Designing a minibinder against a recombinase zinc beta ribbon domain-containing protein

A tryptophan on a loop, just after a pair of lysines, was the most distinctive residue of the site. It offered a broad aromatic surface beside a patch of positive charge. The target was a recombinase zinc beta ribbon domain-containing protein, or possibly one domain of it.

Target sequence: MISRRDAAVALDIPLEMAQRHGIPARLSPAELAGLQENPPQWLVQSRANRTGKRPVWVHLQCVVCGYSEAARPKKWWPEFTYVFCGHHRSNEVPGVLPGEVRSEYEGIGTRFVGVTDVAAG

Starting binder, 75 residues: GGEEEYTESIIKRDGVRIRIREYFYHVDDEDKVEDEVLKFIDKVLKNIDKSEYKRYELPELGVTIEFAPPNKKLQ

Predicted starting complex, target first:
Amino acid sequence: MISRRDAAVALDIPLEMAQRHGIPARLSPAELAGLQENPPQWLVQSRANRTGKRPVWVHLQCVVCGYSEAARPKKWWPEFTYVFCGHHRSNEVPGVLPGEVRSEYEGIGTRFVGVTDVAAG
Amino acid sequence: GGEEEYTESIIKRDGVRIRIREYFYHVDDEDKVEDEVLKFIDKVLKNIDKSEYKRYELPELGVTIEFAPPNKKLQ
């Protein structure tokens, strides 16, 4: 069985939209495939409204342990060099290259930290 | 008990730490809401005293934004 959240991720729609349009709390893979293959009008309209926009969901994968989750990207997120689970120590993440400066960003997805490595000047 | 549900992001911009808390989702207006948050952050940063803590509530957007001085320990 697939959760409503995982279905929303697969359909690339907000969870709130899945709830609004009656996607069940749990559905079979066949039910999800049916939505993809024969989308109802609200889904067709949602996809049309999002043409040219960024995805609703992105997949984050920890560079240290490979744990992954789907998350809602934010416009204030930079392009991250790496993301990692917040419980890892900084020395478990690949090191900053010579000539680069690392900035850290918390609150990425549920429990991720993101970093950017940018040339110093 | 009494904590409100929110999604939090902490970013660093112009040497200032910025905490953004979103208390509800704008299903049809998410892109516009995020644009407005960014415009507000840019406006505050132009005139901010980087040595001071400031907290702003944007209730129409369901967002609070805190600006904190740089923390030398956090780099």

All structures and changes in binding came from computation, not experiment.

In the starting model, the binder surrounded that tryptophan, target W76, with S9 and I11 from its first strand, I20 and E22 from its second, and E34, V37 and L38 from its first helix. Acidic residues on the helix faced target R54, R72, K74 and K75.

1. The first mutant carried L38F, replacing a helix leucine that rested against target K75 and W76. The substitution was predicted to impair binding severely, and no reliable bound arrangement emerged. Phenylalanine is also hydrophobic, but its larger, rigid ring may not have fitted beside the tryptophan.

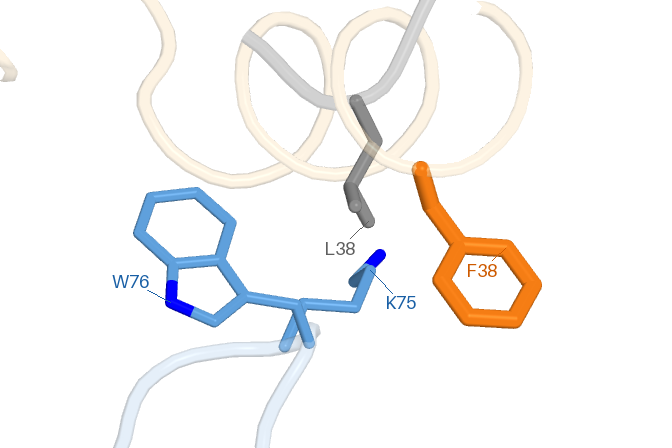
Binder substitution L38F beside target K75 and W76, with the old side chain gray, the new one orange and target residues blue. The close-ups each come from a single predicted structure, whose polar contacts are dashed; the discussion ignores those that don't recur across predictions.

2. S9Y and I10V altered the first strand, where S9 hydrogen-bonded to target W76 and I10 paired backbone to backbone with target E106. Binding was predicted to be greatly impaired. The binder could not be placed with confidence. A bulky tyrosine may have crowded the site, although its effect could not be separated from the valine's.

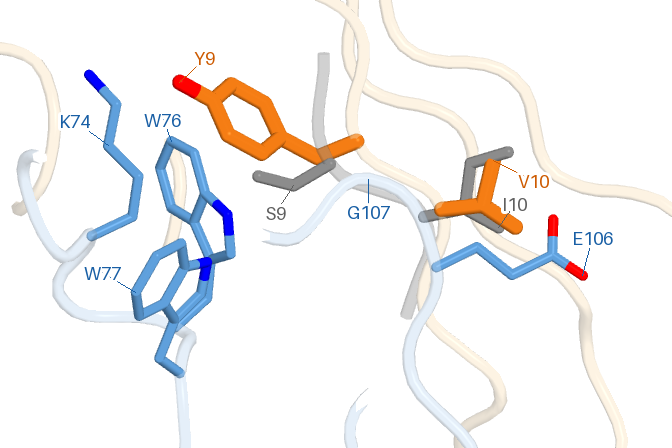
S9Y and I10V near target W76, W77 and E106.

3. L38E put a carboxylate where leucine had touched target K75 and W76. This was predicted to impair binding. The glutamate still met W76 and hydrogen-bonded to its backbone, but no longer touched K75, which also lost its salt bridge to binder D31 and its packing with D35. Leucine probably helped seat the lysine against the helix.

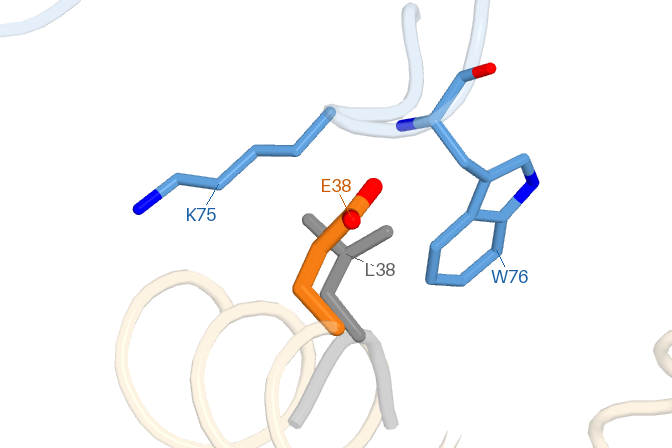
L38E beside target K75 and W76.

4. I11R replaced a strand residue lying against target W76 and Y105, and V27H a loop residue touching target E16, M17 and R20. Predicted binding was essentially unchanged, and the starting design remained the running best. R11 kept only Y105, H27 kept only E16, and the binder shifted, losing the backbone bond from I10 to target E106. The contacts did not explain why these losses cost so little.

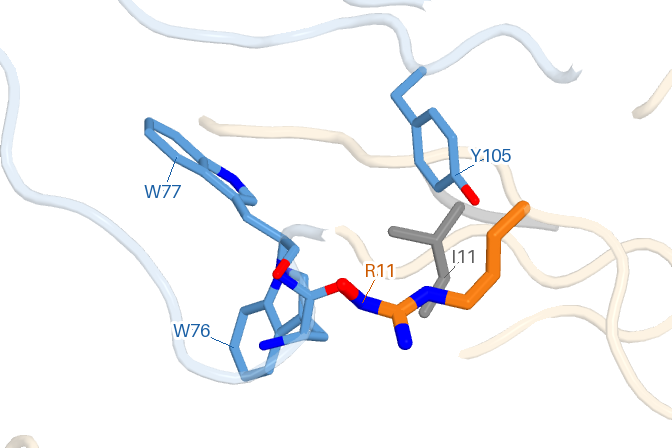
I11R with target W76, W77 and Y105.

5. E8R, I20R and D31P came together. On the strands, E8 had grazed target G107 and I20 had leaned on W76, while helix residue D31 formed salt bridges with target R54 and K75. The combination was predicted to impair binding sharply and gave no dependable complex. Adding positive charge and removing an acid near a basic patch were plausible causes.

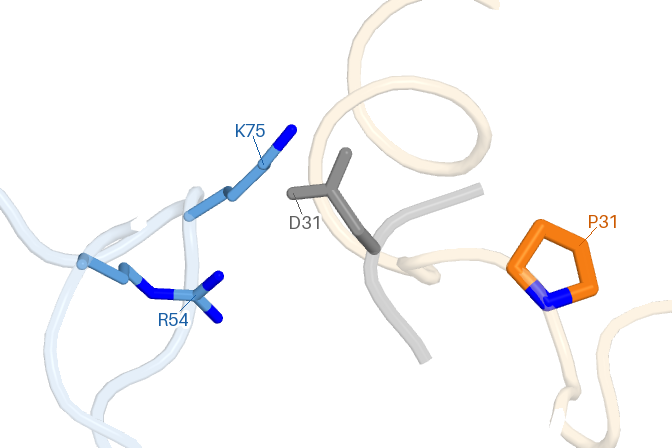
D31P near target R54 and K75, with the mutant laid onto the earlier design's pose.

6. This mutant combined E30P, V37T and Y56F. In the helix, E30 had formed salt bridges with target R72 and K74, and V37 had touched W76; Y56, on the third strand, had no lasting target contact. The prediction was impaired binding. T37 still met W76, but P30 had no steady partner, and binder D31 lost its bridge to target K75. Lost charge pairing may have mattered, though no single substitution could be blamed.

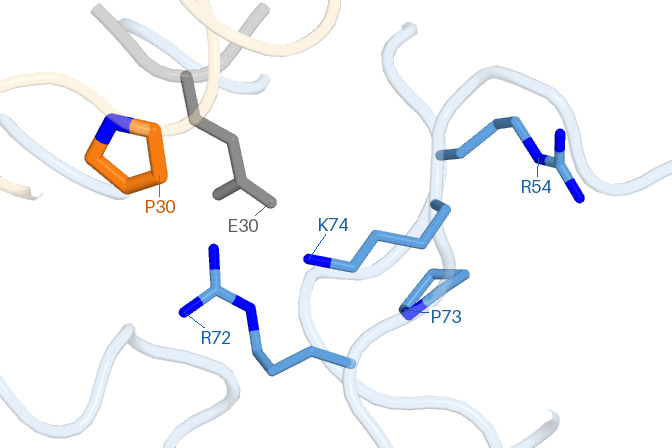
E30P near target R54, R72, P73 and K74.

7. I20L and E22Q changed second-strand residues that both lay against target W76, with E22 also forming a salt bridge to K74. Together they were predicted to impair binding. L20 stayed on W76, but the neutral Q22 only brushed K74 and W76. Binder I10 lost its backbone bond to target E106 and I11 lost Y105, suggesting that the disturbance had spread to the neighbouring strand.

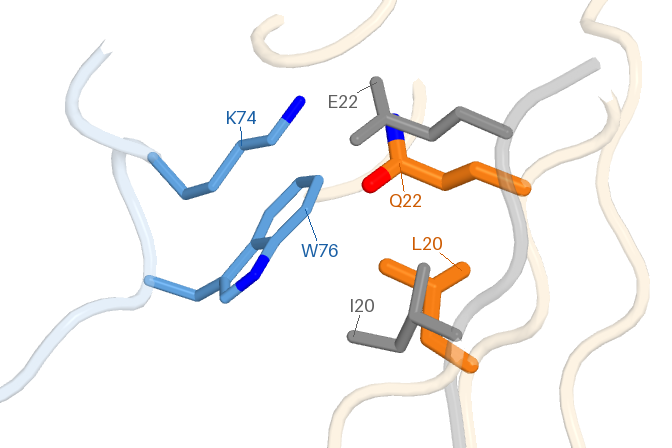
E22Q and I20L beside target K74 and W76.

8. I10N, I11V and Y25R were tried next. I10 had paired with target E106, I11 had touched W76 and Y105, and loop residue Y25 had rested on target E16. Binding was predicted to be impaired. V11 kept the isoleucine's partners, but N10 lost the backbone bond, R25 found no steady contact, and binder V27 left E16. Both the strand edge and the loop seemed to have loosened.

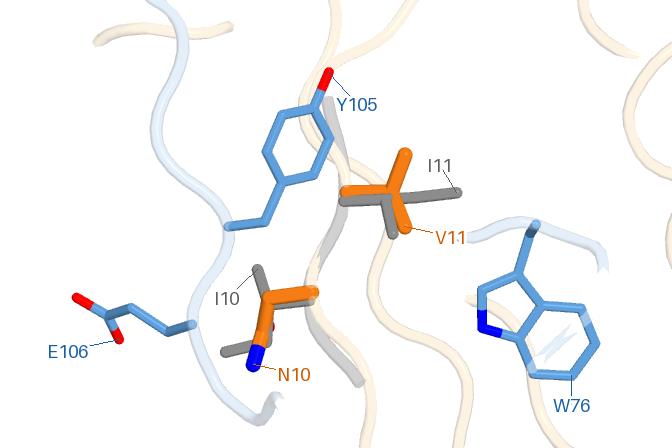
I11V and I10N with target W76, Y105 and E106.

9. Y25N removed the ring that touched target E16, while L38E again replaced the leucine against K75 and W76. The pair was predicted to impair binding heavily, and the model settled on no trustworthy placement. Since L38E alone had done less harm, the loss of the tyrosine's packing probably added to the damage.

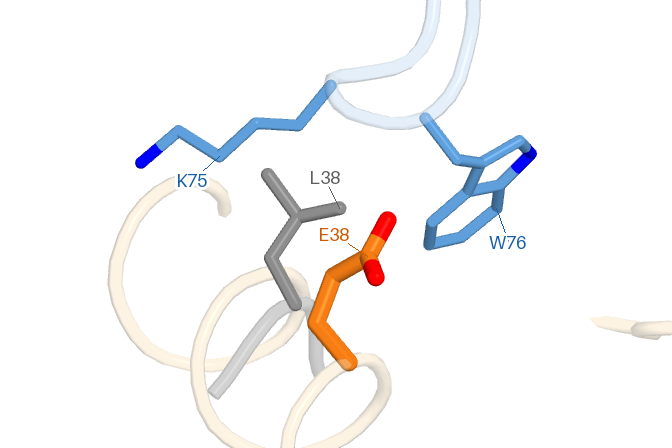
L38E next to target K75 and W76.

10. S9E lengthened and charged the strand residue that hydrogen-bonded to target W76. It was predicted to improve binding, and this mutant became the running best. E9 hydrogen-bonded to both W76 and W77 and lay against W77 and G107, although binder V27 lost target E16. The longer side chain apparently reached a tryptophan that serine could not.

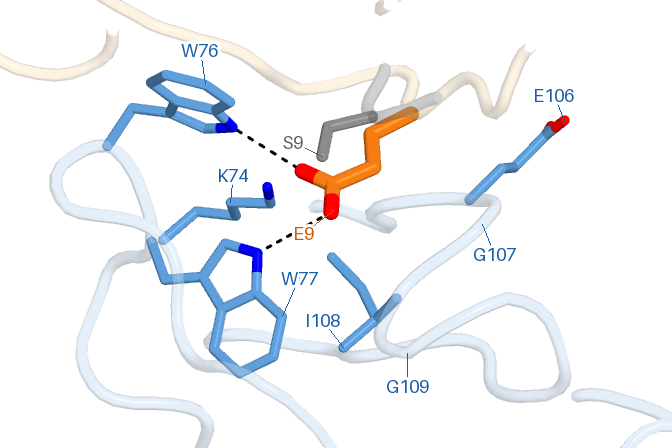
S9E among target W76, W77, G107, I108 and G109.

11. With E9 carried forward, K12G removed a first-strand side chain that touched target Y105, and L38Q replaced the leucine against W76. A large impairment of binding was predicted. G12 made a backbone hydrogen bond to Y105 and Q38 still met W76; binder D28 gained a salt bridge to target R20, while D31 lost its bridge to K75. A flexible glycine in the strand, a polar amide against the tryptophan, or both could have been responsible.

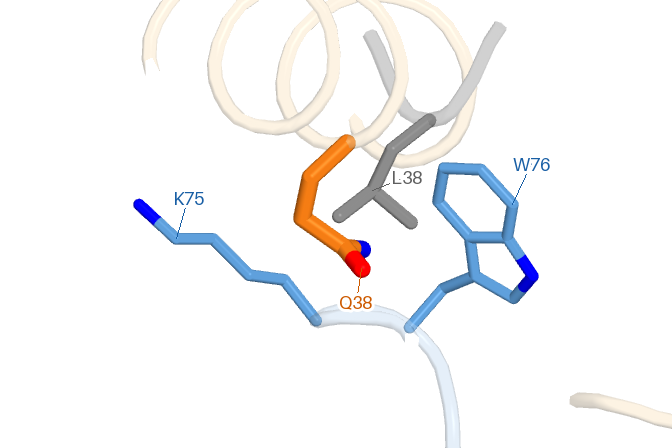
L38Q beside target K75 and W76.

12. D35Y exchanged a helix aspartate, which lay against target K75 and formed a salt bridge with it, for an aromatic residue. This substitution alone was predicted to impair binding severely. No convincing complex was found, suggesting that the position needed the aspartate's charge, its small size, or both.

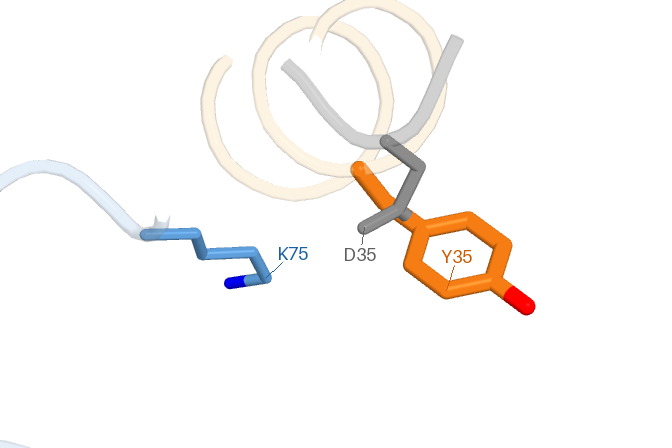
D35Y beside target K75.

13. V27H, D31Q and L38D were combined. In the running best, V27 had no steady partner, D31 paired with target K75, and L38 touched W76. The mutant was predicted to impair binding greatly. H27 stayed unengaged, Q31 lay against target K53 and R54 without a salt bridge, D38 met K75 instead of W76, and binder E34 lost its packing with K75. Losing both a charge pair and hydrophobic cover for W76 was a likely explanation.

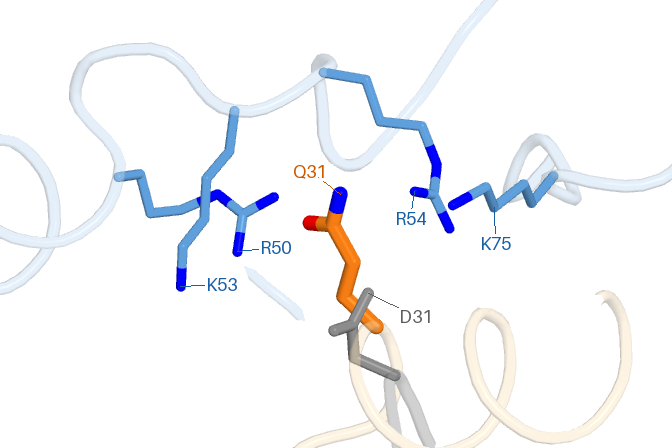
D31Q among target R50, K53, R54 and K75.

14. E8S shortened a strand residue that only skimmed target E106 and G107, and D31E lengthened the acid paired with K75. Binding was predicted to improve, so both joined the running best. S8 remained peripheral, while E31 kept the salt bridge and lay along R54 and K75. The binder shifted: E5 paired with target R5, E22 settled against K74, and E9 traded G107 for I108. Extra reach with the same charge may have helped, but neither substitution was tested alone.

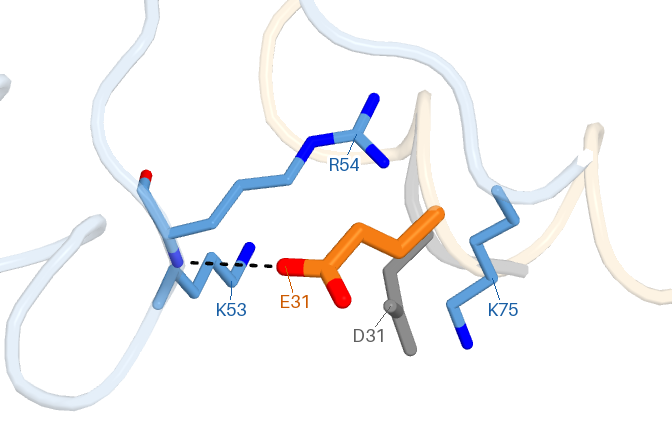
D31E near target K53, R54 and K75, with the old binder laid onto the new pose.

15. V27F, D28W and E34F introduced aromatic rings. In the loop, V27 now touched target M17, and D28 bonded to R50 and K53. Helix residue E34 formed salt bridges with target R54 and K74, lay across K74 to W76, and hydrogen-bonded to the K75 backbone. The set was predicted to impair binding sharply. The binder sat differently, with F27 and W28 disengaged and F34 touching only K75. The rings presumably could not replace the acids' polar network.

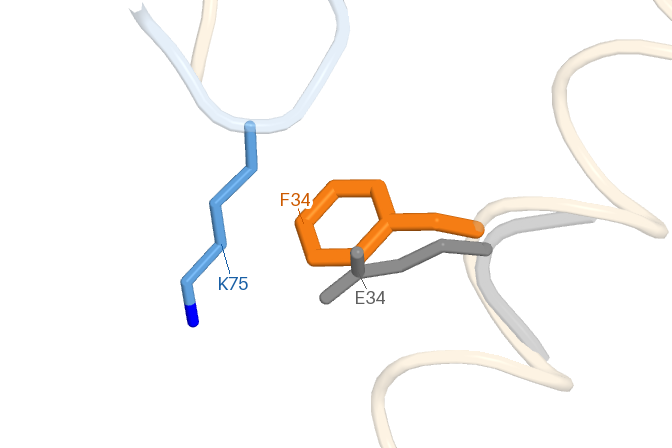
E34F beside target K75, with the old binder laid onto the new pose.

16. K12P, V27E and E30P replaced residues that had, respectively, grazed target Y105, touched M17 and formed a salt bridge with R50. They were predicted to improve binding and were kept. P12 rested on target E104 and Y105, while E27 touched P14, hydrogen-bonded to the M17 backbone and paired with R20. P30 only brushed R54, and binder E22 lost its packing with K74 and W76. The gains at 12 and 27 seemed the likeliest cause; E30P, also present in mutant 6, may simply have been tolerated.

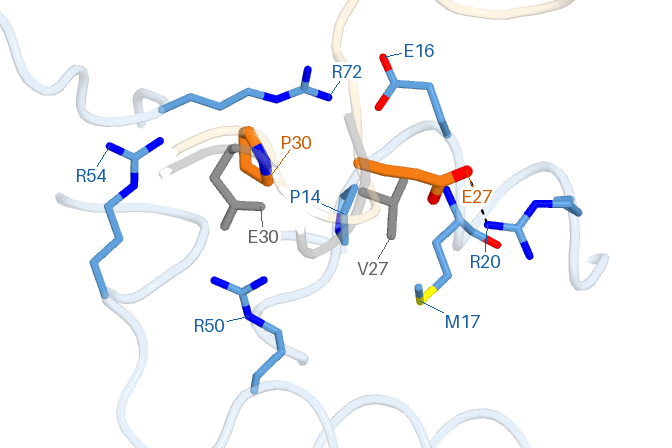
V27E and E30P with target P14, M17, R20, R50 and R54.

The last mutant was the best overall, carrying E8S, S9E, K12P, V27E, E30P and D31E. It was predicted to bind far better than the starting design, with a confidently modelled interface.

Final binder: GGEEEYTSEIIPRDGVRIRIREYFYHEDDPEKVEDEVLKFIDKVLKNIDKSEYKRYELPELGVTIEFAPPNKKLQ

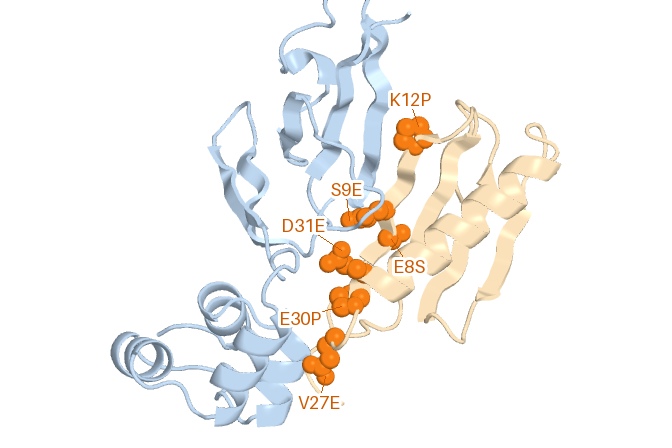
The final complex, with the target pale blue, the binder pale orange and side chains that differ from the start as orange spheres.

The predictions favored aliphatic side chains around target W76, supplied by binder I11, I20, V37 and L38, with acids alongside them. Binder E22, E31, E34 and D35 met the positive patch of target R54, K74 and K75. On the first strand, they favored glutamate at 9, the only gain isolated by a single substitution, together with intact backbone pairing between I10 and target E106. Proline at 12 against target Y105 and glutamate at 27 facing R20 were favored as part of a combination.

The predictions argued against replacing binder L38 with an aromatic or polar residue, since every mutant that changed it fared worse. They also disfavored an aromatic residue at 35 and, on the less direct evidence of combined substitutions, removing the tyrosine at 25 or the negative charge at 22, 31 or 34.